# A nanobody against a Bacteroidota alpha/beta hydrolase

The surface covered by the nanobody was largely hydrophobic: a stretch of helix rich in leucine and methionine, lying beside a beta strand with an accessible backbone. It belonged to an alpha/beta hydrolase from Bacteroidota, of which the sequence here may be a single domain. All structures and outcomes below were computed, and none was tested in the laboratory.

Target: EQMIALAKMPFDFGDANISKITAPVLIISGDNDGLDKIELIKTYQLLGGAVAADLGAMPKSQLAIVPAQGHVTLMMQTATILNYLDSFLK

Starting nanobody: EVQLVESGGGLVQAGDSLRLSCTASGRTSNILYIAWFRQAPGKEREFVSVIASYDGSTDYADSVRGRFSISADSAKNTVYLQMNSLKPEDTAVYYCAVPQLLSSSGIVLTRENIHWGQGTQVTVSS

Backbone model:
């Protein structure tokens, strides 16, 4: 149900359904991929992210905004995506 | 849901070769990569190799670079891991893994959208 909600409503920022998602989520976005970055950060906050973690617990959800990437060119950045995925899976 | 079946594991001697297969069936859309991981007893699962589905590009962990080769046969929905010059340190259960995207507008993944096969045992004796 949470996975279906994410797939049907990608980055519908401010949606109360996003705040109910408890599973860790990895989001990777190109800085020029057409997604609204303000809404992207709000989505990440709803997932428990965007906190000051150095003296506290690290949130389980993760966000990367990759410089100089559109939607198509981001999909071609295999090493970068795998590095973030490997970190997320640990 | 995508389903993954590994095969090709076995008991071999150091210096031998093996070829592992990973066959995907079911819902195969929005697959980003097909990757091999391995896990030795008492150790964390570690990355071995990957092939990207969009352009066929490949990458390898340093410990296997030059000895292992990953390839795909898209007609058979199968990815192969050719393992040459095997060492006792390569002994592990080998898993294939498929991250399947939740969204067409970005890379959005949960652990539930990373699909794993059952694993195939590779044992390399000295």
């Amino acid at each position: 149900e949470q996975m279906i909600a994410l797939a049907k409503m990608p980055f519908d920022f401010g949606d109360a359904n996003i705040s109910k998602i408890t599973a860790p989520v990895l989001i990777i976005s190109g800085d020029n991929d057409g997604l609204d970055k303000i809404e992207l950060i709000k989505t990440y906050q709803l997932l428990g992210g965007a906190v000051a973690a150095d003296l506290g617990a690290m949130p389980k959800s993760q966000l990367a905004i990759v410089p100089a990437q559109g939607h198509v060119t981001l999909m071609m950045q295999t090493a970068t995506i795998l590095n973030y995925l490997d970190s997320f899976l640990k | 849901e995508v389903q993954l079946v590994e095969s090709g594991g076995g008991l071999v001697q150091a210096g031998d070769s093996l070829r592992l297969s990973c066959t995907a069936s079911g819902r195969t859309s929005n697959i980003l990569y097909i990757a091999w991981f391995r896990q030795a007893p008492g150790k964390e699962r570690e990355f071995v190799s990957v092939i990207a589905s969009y352009d066929g590009s490949t990458d390898y962990a340093d410990s296997v670079r030059g000895r292992f080769s990953i390839s795909a046969d898209s007609a058979k929905n199968t990815v192969y891991l050719q393992m040459n010059s095997l060492k006792p340190e390569d002994t592990a259960v080998y898993y294939c893994a498929v991250p399947q995207l939740l969204s067409s507008s970005g890379i959005v993944l949960t652990r539930e959208n990373i699909h794993w096969g059952q694993g195939t045992q590779v044992t390399v004796s000295s």

Residues are numbered sequentially along each chain, without an antibody numbering scheme. At the start, the binder's Y33 in CDR1 and V50, Y54 and S57 in CDR2 met the target's helical surface between M76 and L82. In CDR3, I107 and L109 formed backbone hydrogen bonds with the target's strand at I28 and L26, while R111 and I114 reached its L89. Each round made one or two swaps in the parent, the best design up to that point.

## Round 1: L to V at position 101

Changing L to V at position 101 in CDR3 left predicted binding about level, and the parent was kept. The leucine had only grazed the target's M75, and the shorter valine made no lasting contact. Small gains further along the loop, against the target's L6, V25 and L26, brought no net benefit.

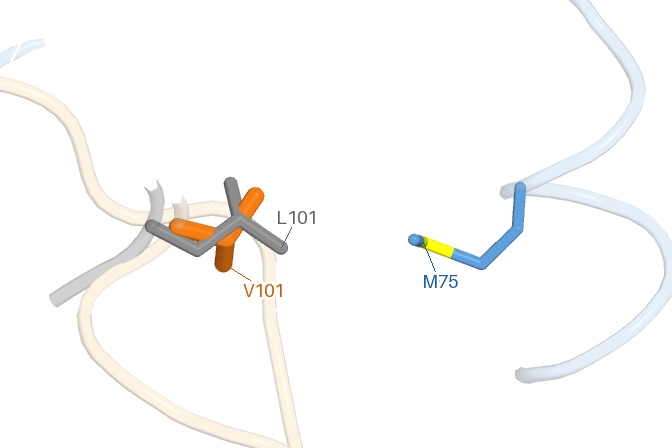
L to V at position 101 near the target's M75, with the old side chain in gray, the new one in orange and target residues in blue. In every panel, a dashed line is a polar contact in that particular model; the description keeps to bonds found in a majority of the models.

## Round 2: V to P at position 108

With V to P at position 108, the nanobody was expected to be a much weaker binder. The valine had rested on the target's F11, and the variant could not be placed reliably. Proline lacks an amide hydrogen and restricts the backbone, so it probably disrupted the segment between the binder's two strand-pairing residues, I107 and L109.

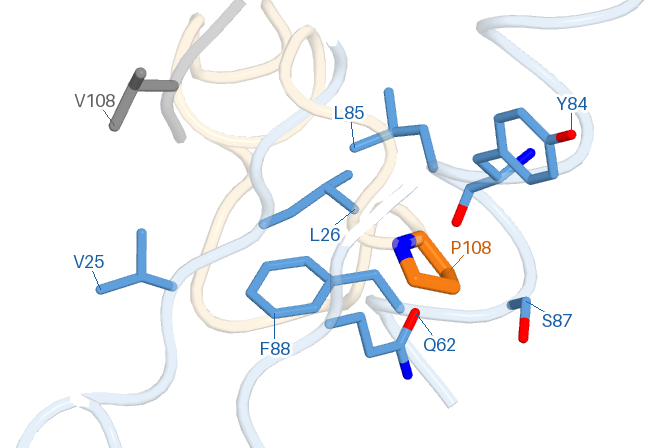
V to P at position 108, overlaid on the parent's pose, near the target's V25, L26, L85 and F88.

## Round 3: T to V at position 110

Swapping T to V at position 110 in CDR3 gave a poorer predicted binder. The threonine had lightly brushed the target's P24, V25 and F88, and the variant had no dependable pose. Since valine has nearly the same shape, the hydroxyl may have mattered, though the contacts did not show how.

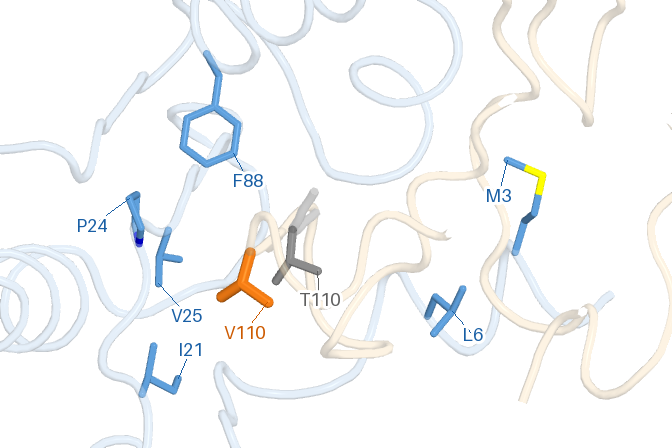
T to V at position 110, with the target's I21, P24, V25 and F88.

## Round 4: L to M at position 109 and T to V at position 110

The pairing of L to M at position 109 with T to V at position 110 scored far below the parent. The leucine's backbone had bonded to the target's L26, and the variant's placement was uncertain. The drop exceeded that for the valine alone, suggesting that flexible methionine supported the strand pairing less well, at least beside that valine.

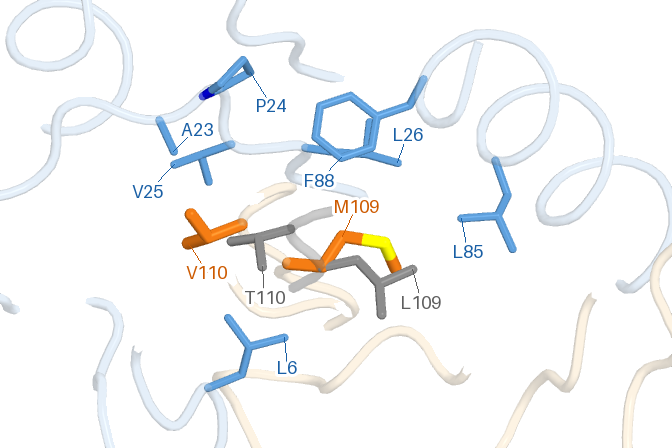
L to M at position 109 and T to V at position 110, with the target's P24, V25, L26 and F88.

## Round 5: S to N at position 105

A single CDR3 swap, S to N at position 105, was expected to enhance affinity greatly, and the variant became the parent. The serine had only skimmed the target's F11, L35 and H71. Asparagine lay against the target's F11 and D12 and hydrogen-bonded to the D12 backbone. Nearby, the binder's L102 gained the target's I21, and S103 gained F11 and F13. The longer polar side chain seemed to draw this target loop against CDR3.

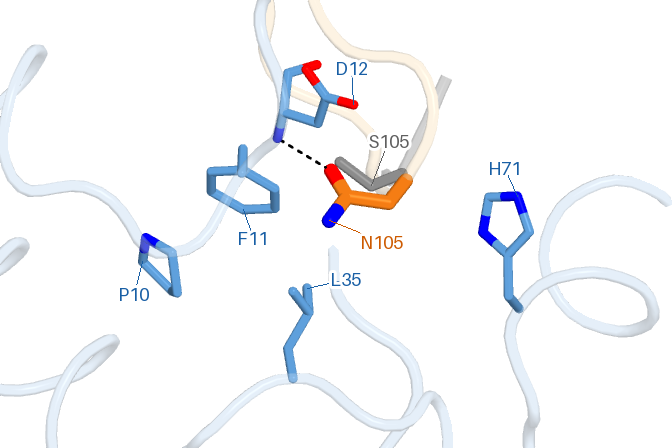
S to N at position 105, with the target's F11, D12, L35 and H71.

## Round 6: S to E at position 103

Changing S to E at position 103 in CDR3 produced a far poorer predicted binder. The serine had nestled against the target's F11 and F13 and bonded to the backbone of D12, whereas the variant found no convincing position. Glutamate may have been too long for that space, and its charge would suit neither the aromatic rings nor the aspartate.

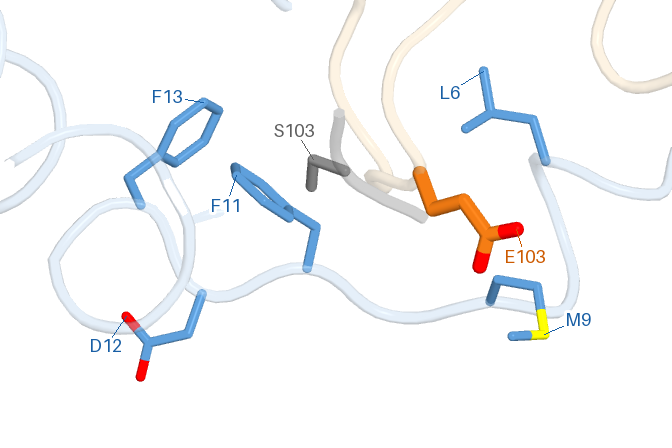
S to E at position 103, with the target's F11, D12 and F13.

## Round 7: V to F at position 108

The swap of V to F at position 108 was expected to reduce affinity. Valine had touched the target's M9, F11 and F13, while phenylalanine kept F11 and reached I27 and L40 instead. The binder's L102 lost the target's I21, S103 lost F11, and Y33 exchanged T78 for L85. The ring was suitably hydrophobic, but its bulk apparently unsettled the neighbouring contacts.

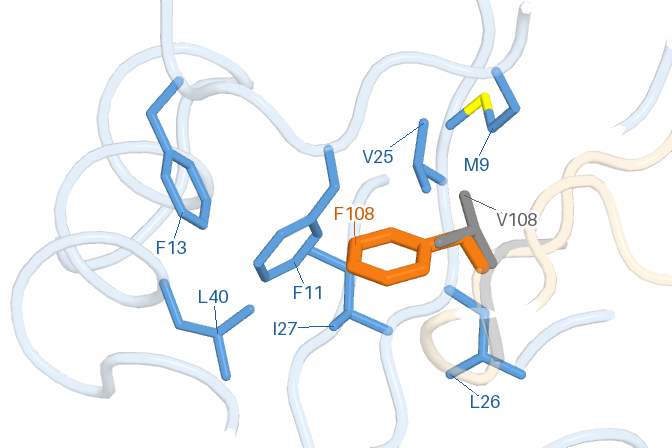
V to F at position 108, with the target's M9, F11, F13, I27 and L40.

## Round 8: R to Y at position 111

A variant with R to Y at position 111 in CDR3 scored far below the parent. Arginine had hydrogen-bonded to the backbone of the target's F88 and L89. Tyrosine lay against P24, F88 and L89 but kept only the bond to F88, and the binder's L102 and S103 lost contacts with the target's loops. Arginine's positive, multi-donor tip was probably the better match for the carbonyls at the end of a helix.

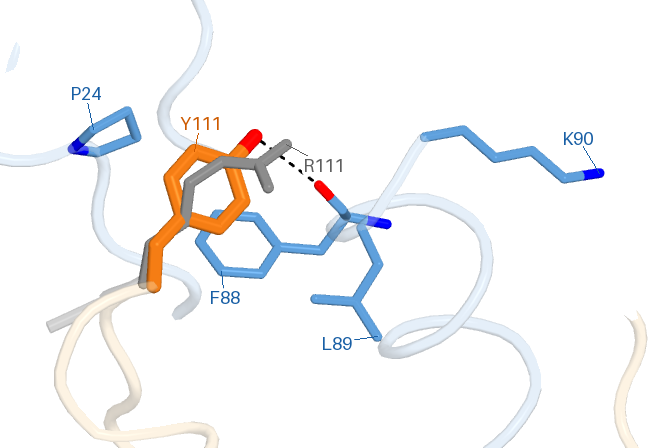
R to Y at position 111, with the target's P24, F88, L89 and K90.

## Round 9: L to I at position 109 and T to Y at position 110

Together, L to I at position 109 and T to Y at position 110 were expected to make a much weaker binder. In the parent, the leucine paired with and leaned on the target's L26, and the threonine rested on I21 and V25. No reliable complex emerged for the variant. Either altered branching or a large ring could have spoiled the fit along the strand.

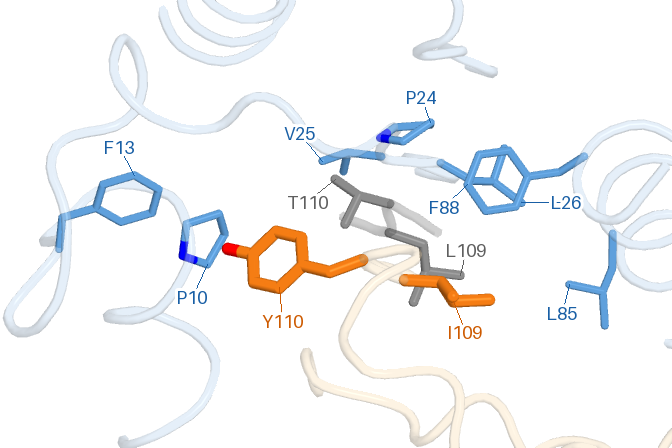
L to I at position 109 and T to Y at position 110, with the target's P24, V25, L26 and F88.

## Round 10: A to S at position 52 and P to F at position 99

Combining A to S at position 52 in CDR2 with P to F at position 99 in CDR3 gave a better predicted binder, which became the parent. Serine, like alanine, only grazed the target's T78. Proline had touched the target's L85, and phenylalanine covered both L85 and L89. The binder's Y33 and L109 also gained L85, and V108 gained I27, although L102 and S103 lost loop contacts. A ring spanning exposed leucines was a plausible source of the gain, but neither swap was tried alone.

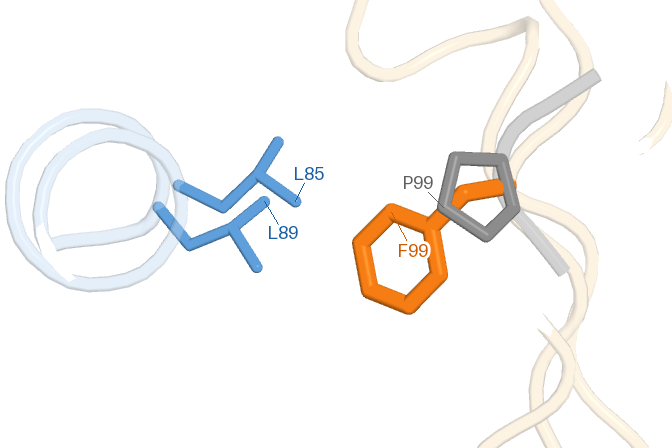
P to F at position 99, with the target's L85 and L89.

## Round 11: N to T at position 105

Swapping N to T at position 105 made no appreciable difference to predicted affinity, so asparagine stayed. In this parent it rested on the target's F13, while threonine merely brushed L35. The earlier bond to the target's D12 was already absent, which may explain why the position now mattered less.

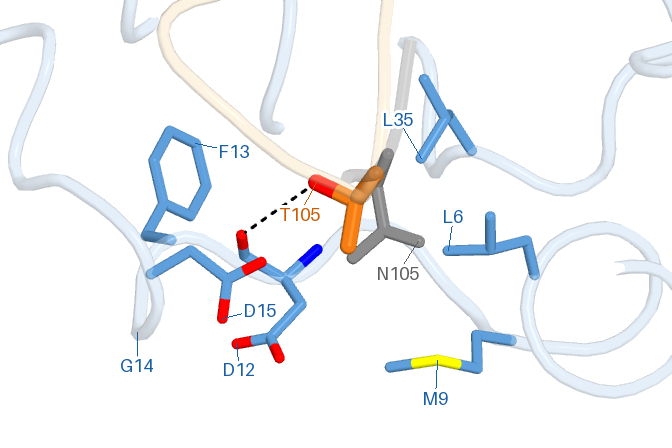
N to T at position 105, with the target's D12, F13 and L35.

## Round 12: S to W at position 53 and V to I at position 108

With S to W at position 53 in CDR2 and V to I at position 108, the variant scored about level with the parent, which was retained. Neither residue at 53 engaged the target steadily. Isoleucine met the same target residues as valine, F13, I18 and I27, so a similar branched side chain seemed to fit. The binder's Y33 gained the target's L82, while R111 let go of L89.

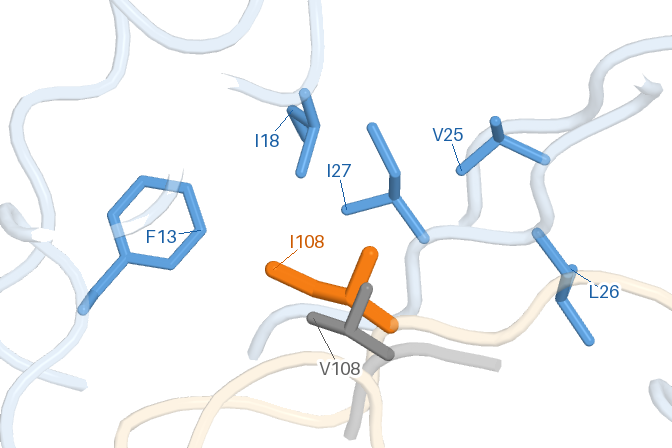
V to I at position 108, with the target's F13, I18 and I27.

## Round 13: Y to E at position 54 and L to P at position 102

The swaps Y to E at position 54 and L to P at position 102 were expected to reduce affinity sharply. Tyrosine had covered the target's M75 and M76, and glutamate kept only M75. Proline lost the leucine's faint touch on the target's I21. The nanobody shifted, and its I107 lost side-chain contact with the target's I28 and L74. A charge against methionines or a stiffened CDR3 could each have contributed.

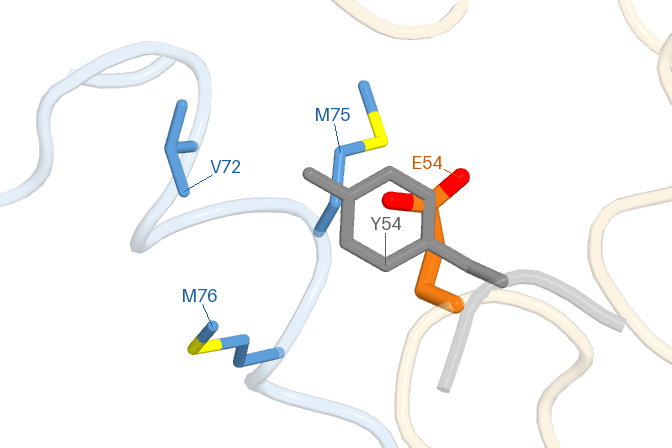
Y to E at position 54, with the target's V72, M75 and M76.

## Round 14: S to W at position 53 and G to A at position 106

Predicted binding hardly moved with S to W at position 53 and G to A at position 106, and the parent stood. Tryptophan again found no steady partner. Alanine, like glycine, only skimmed the target near I28 and L35. New hydrogen bonds from the binder's S103 and N105 to the backbone of the target's P10 and M9 yielded no clear advantage.

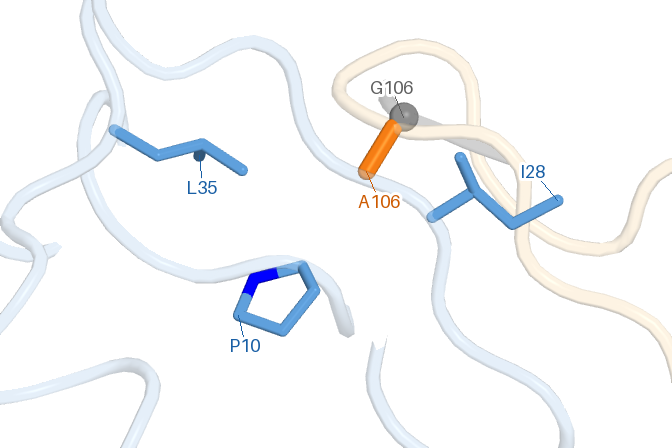
G to A at position 106, with the target's P10, I28 and L35.

## Round 15: Y to F at position 33 and I to K at position 107

Changing Y to F at position 33 and I to K at position 107 gave a far poorer predicted binder. The tyrosine had lain on the target's T78, I81 and L85, and the isoleucine had sat among I28, L74, M75 and I81. The variant had no trustworthy pose. A charge in that hydrophobic pocket seemed likelier to be at fault than a lost hydroxyl, but the swaps were not separated.

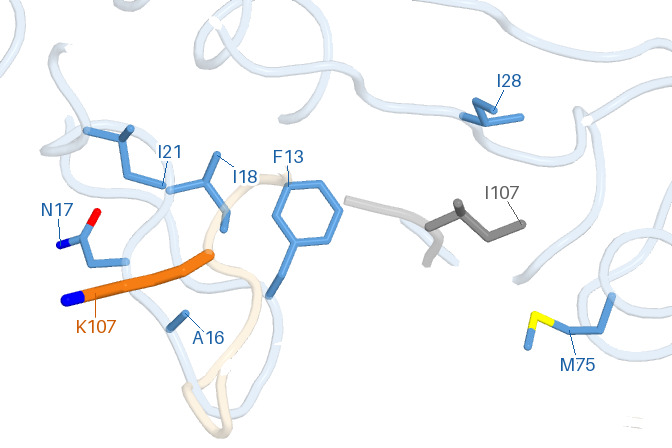
I to K at position 107, overlaid on the parent's pose, near the target's F13, I18, I28 and M75.

## Round 16: D to I at position 55 and F to W at position 99

The combination of D to I at position 55 in CDR2 and F to W at position 99 scored far below the parent. Isoleucine settled on the target's M76, which aspartate had only grazed, but the binder's Y54 lost that contact. Tryptophan covered the target's L85 and L89 as phenylalanine had, while the binder's V108 lost I27. Either swap may have displaced a neighbour, though the contacts did not explain so large a drop.

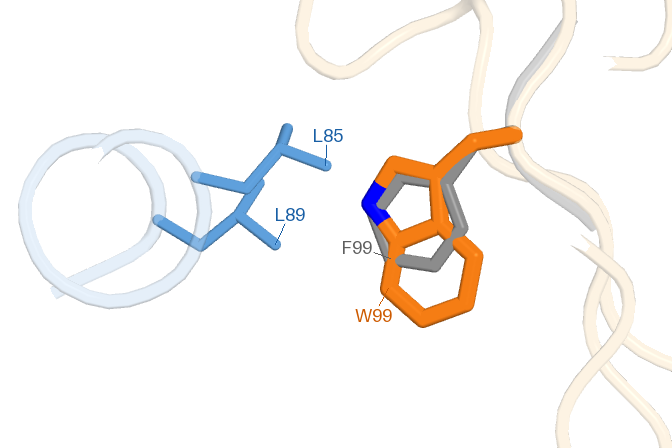
F to W at position 99, with the target's L85 and L89.

## Round 17: Y to R at position 54

With Y to R at position 54, the nanobody was expected to be a weaker binder. Tyrosine had spread over the target's M75 and M76, whereas arginine scarcely reached M75. Read alongside the glutamate variant, this suggested that the methionines preferred an aromatic face to either charge.

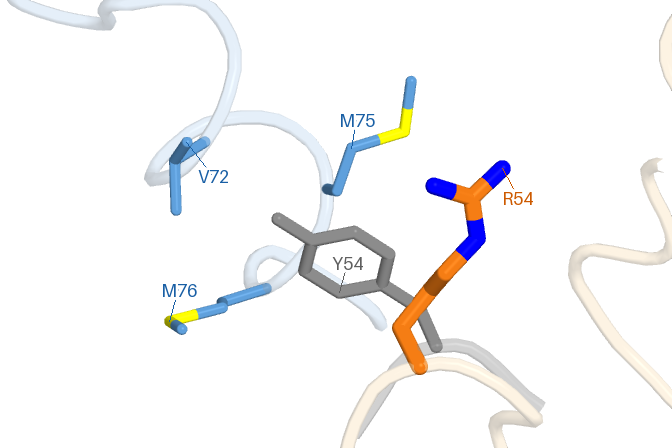
Y to R at position 54, with the target's V72, M75 and M76.

## The final design

The best design came from round 10 and carried S to N at position 105, A to S at position 52 and P to F at position 99. It was expected to be a much stronger binder than the starting nanobody, with moderate confidence in the modelled interface.

Final nanobody: EVQLVESGGGLVQAGDSLRLSCTASGRTSNILYIAWFRQAPGKEREFVSVISSYDGSTDYADSVRGRFSISADSAKNTVYLQMNSLKPEDTAVYYCAVFQLLSSNGIVLTRENIHWGQGTQVTVSS

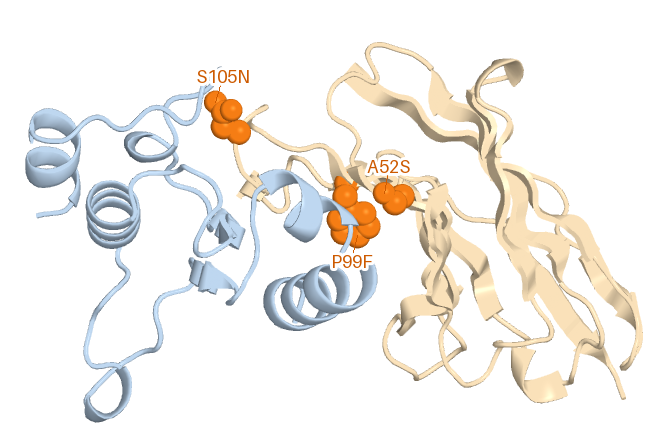
The final complex, with the target in pale blue, the binder in pale orange and the side chains that differ from the start as orange spheres.

## What the target wanted from a binder

The predictions favored a CDR3 that paired with the target's strand at L26 and I28 through the binder's L109 and I107, with the isoleucine in the adjoining hydrophobic pocket. They favored valine or isoleucine at binder position 108, threonine at 110, and arginine at 111 to meet the backbone of the target's F88 and L89. Facing the target's loop around F13, they favored serine over glutamate at 103 and asparagine at 105, where threonine later did about as well.

Over the helices, the favored design placed aromatic rings on hydrophobic patches: the binder's Y54 on M75 and M76, Y33 on T78, I81 and L85, and F99 on L85 and L89, although F99 was never assessed alone. The binder's F47, V50 and D59 covered the target's L82, and S57 bonded to T78. The swaps tried at binder positions 53, 101 and 106 made little difference.

The predictions argued against proline or a bulky ring at 108, replacing T110 or R111, and placing charge on hydrophobic surfaces. Designs with a substitute at 109, lysine at 107 or tryptophan at 99 also fared badly, though each carried a second swap.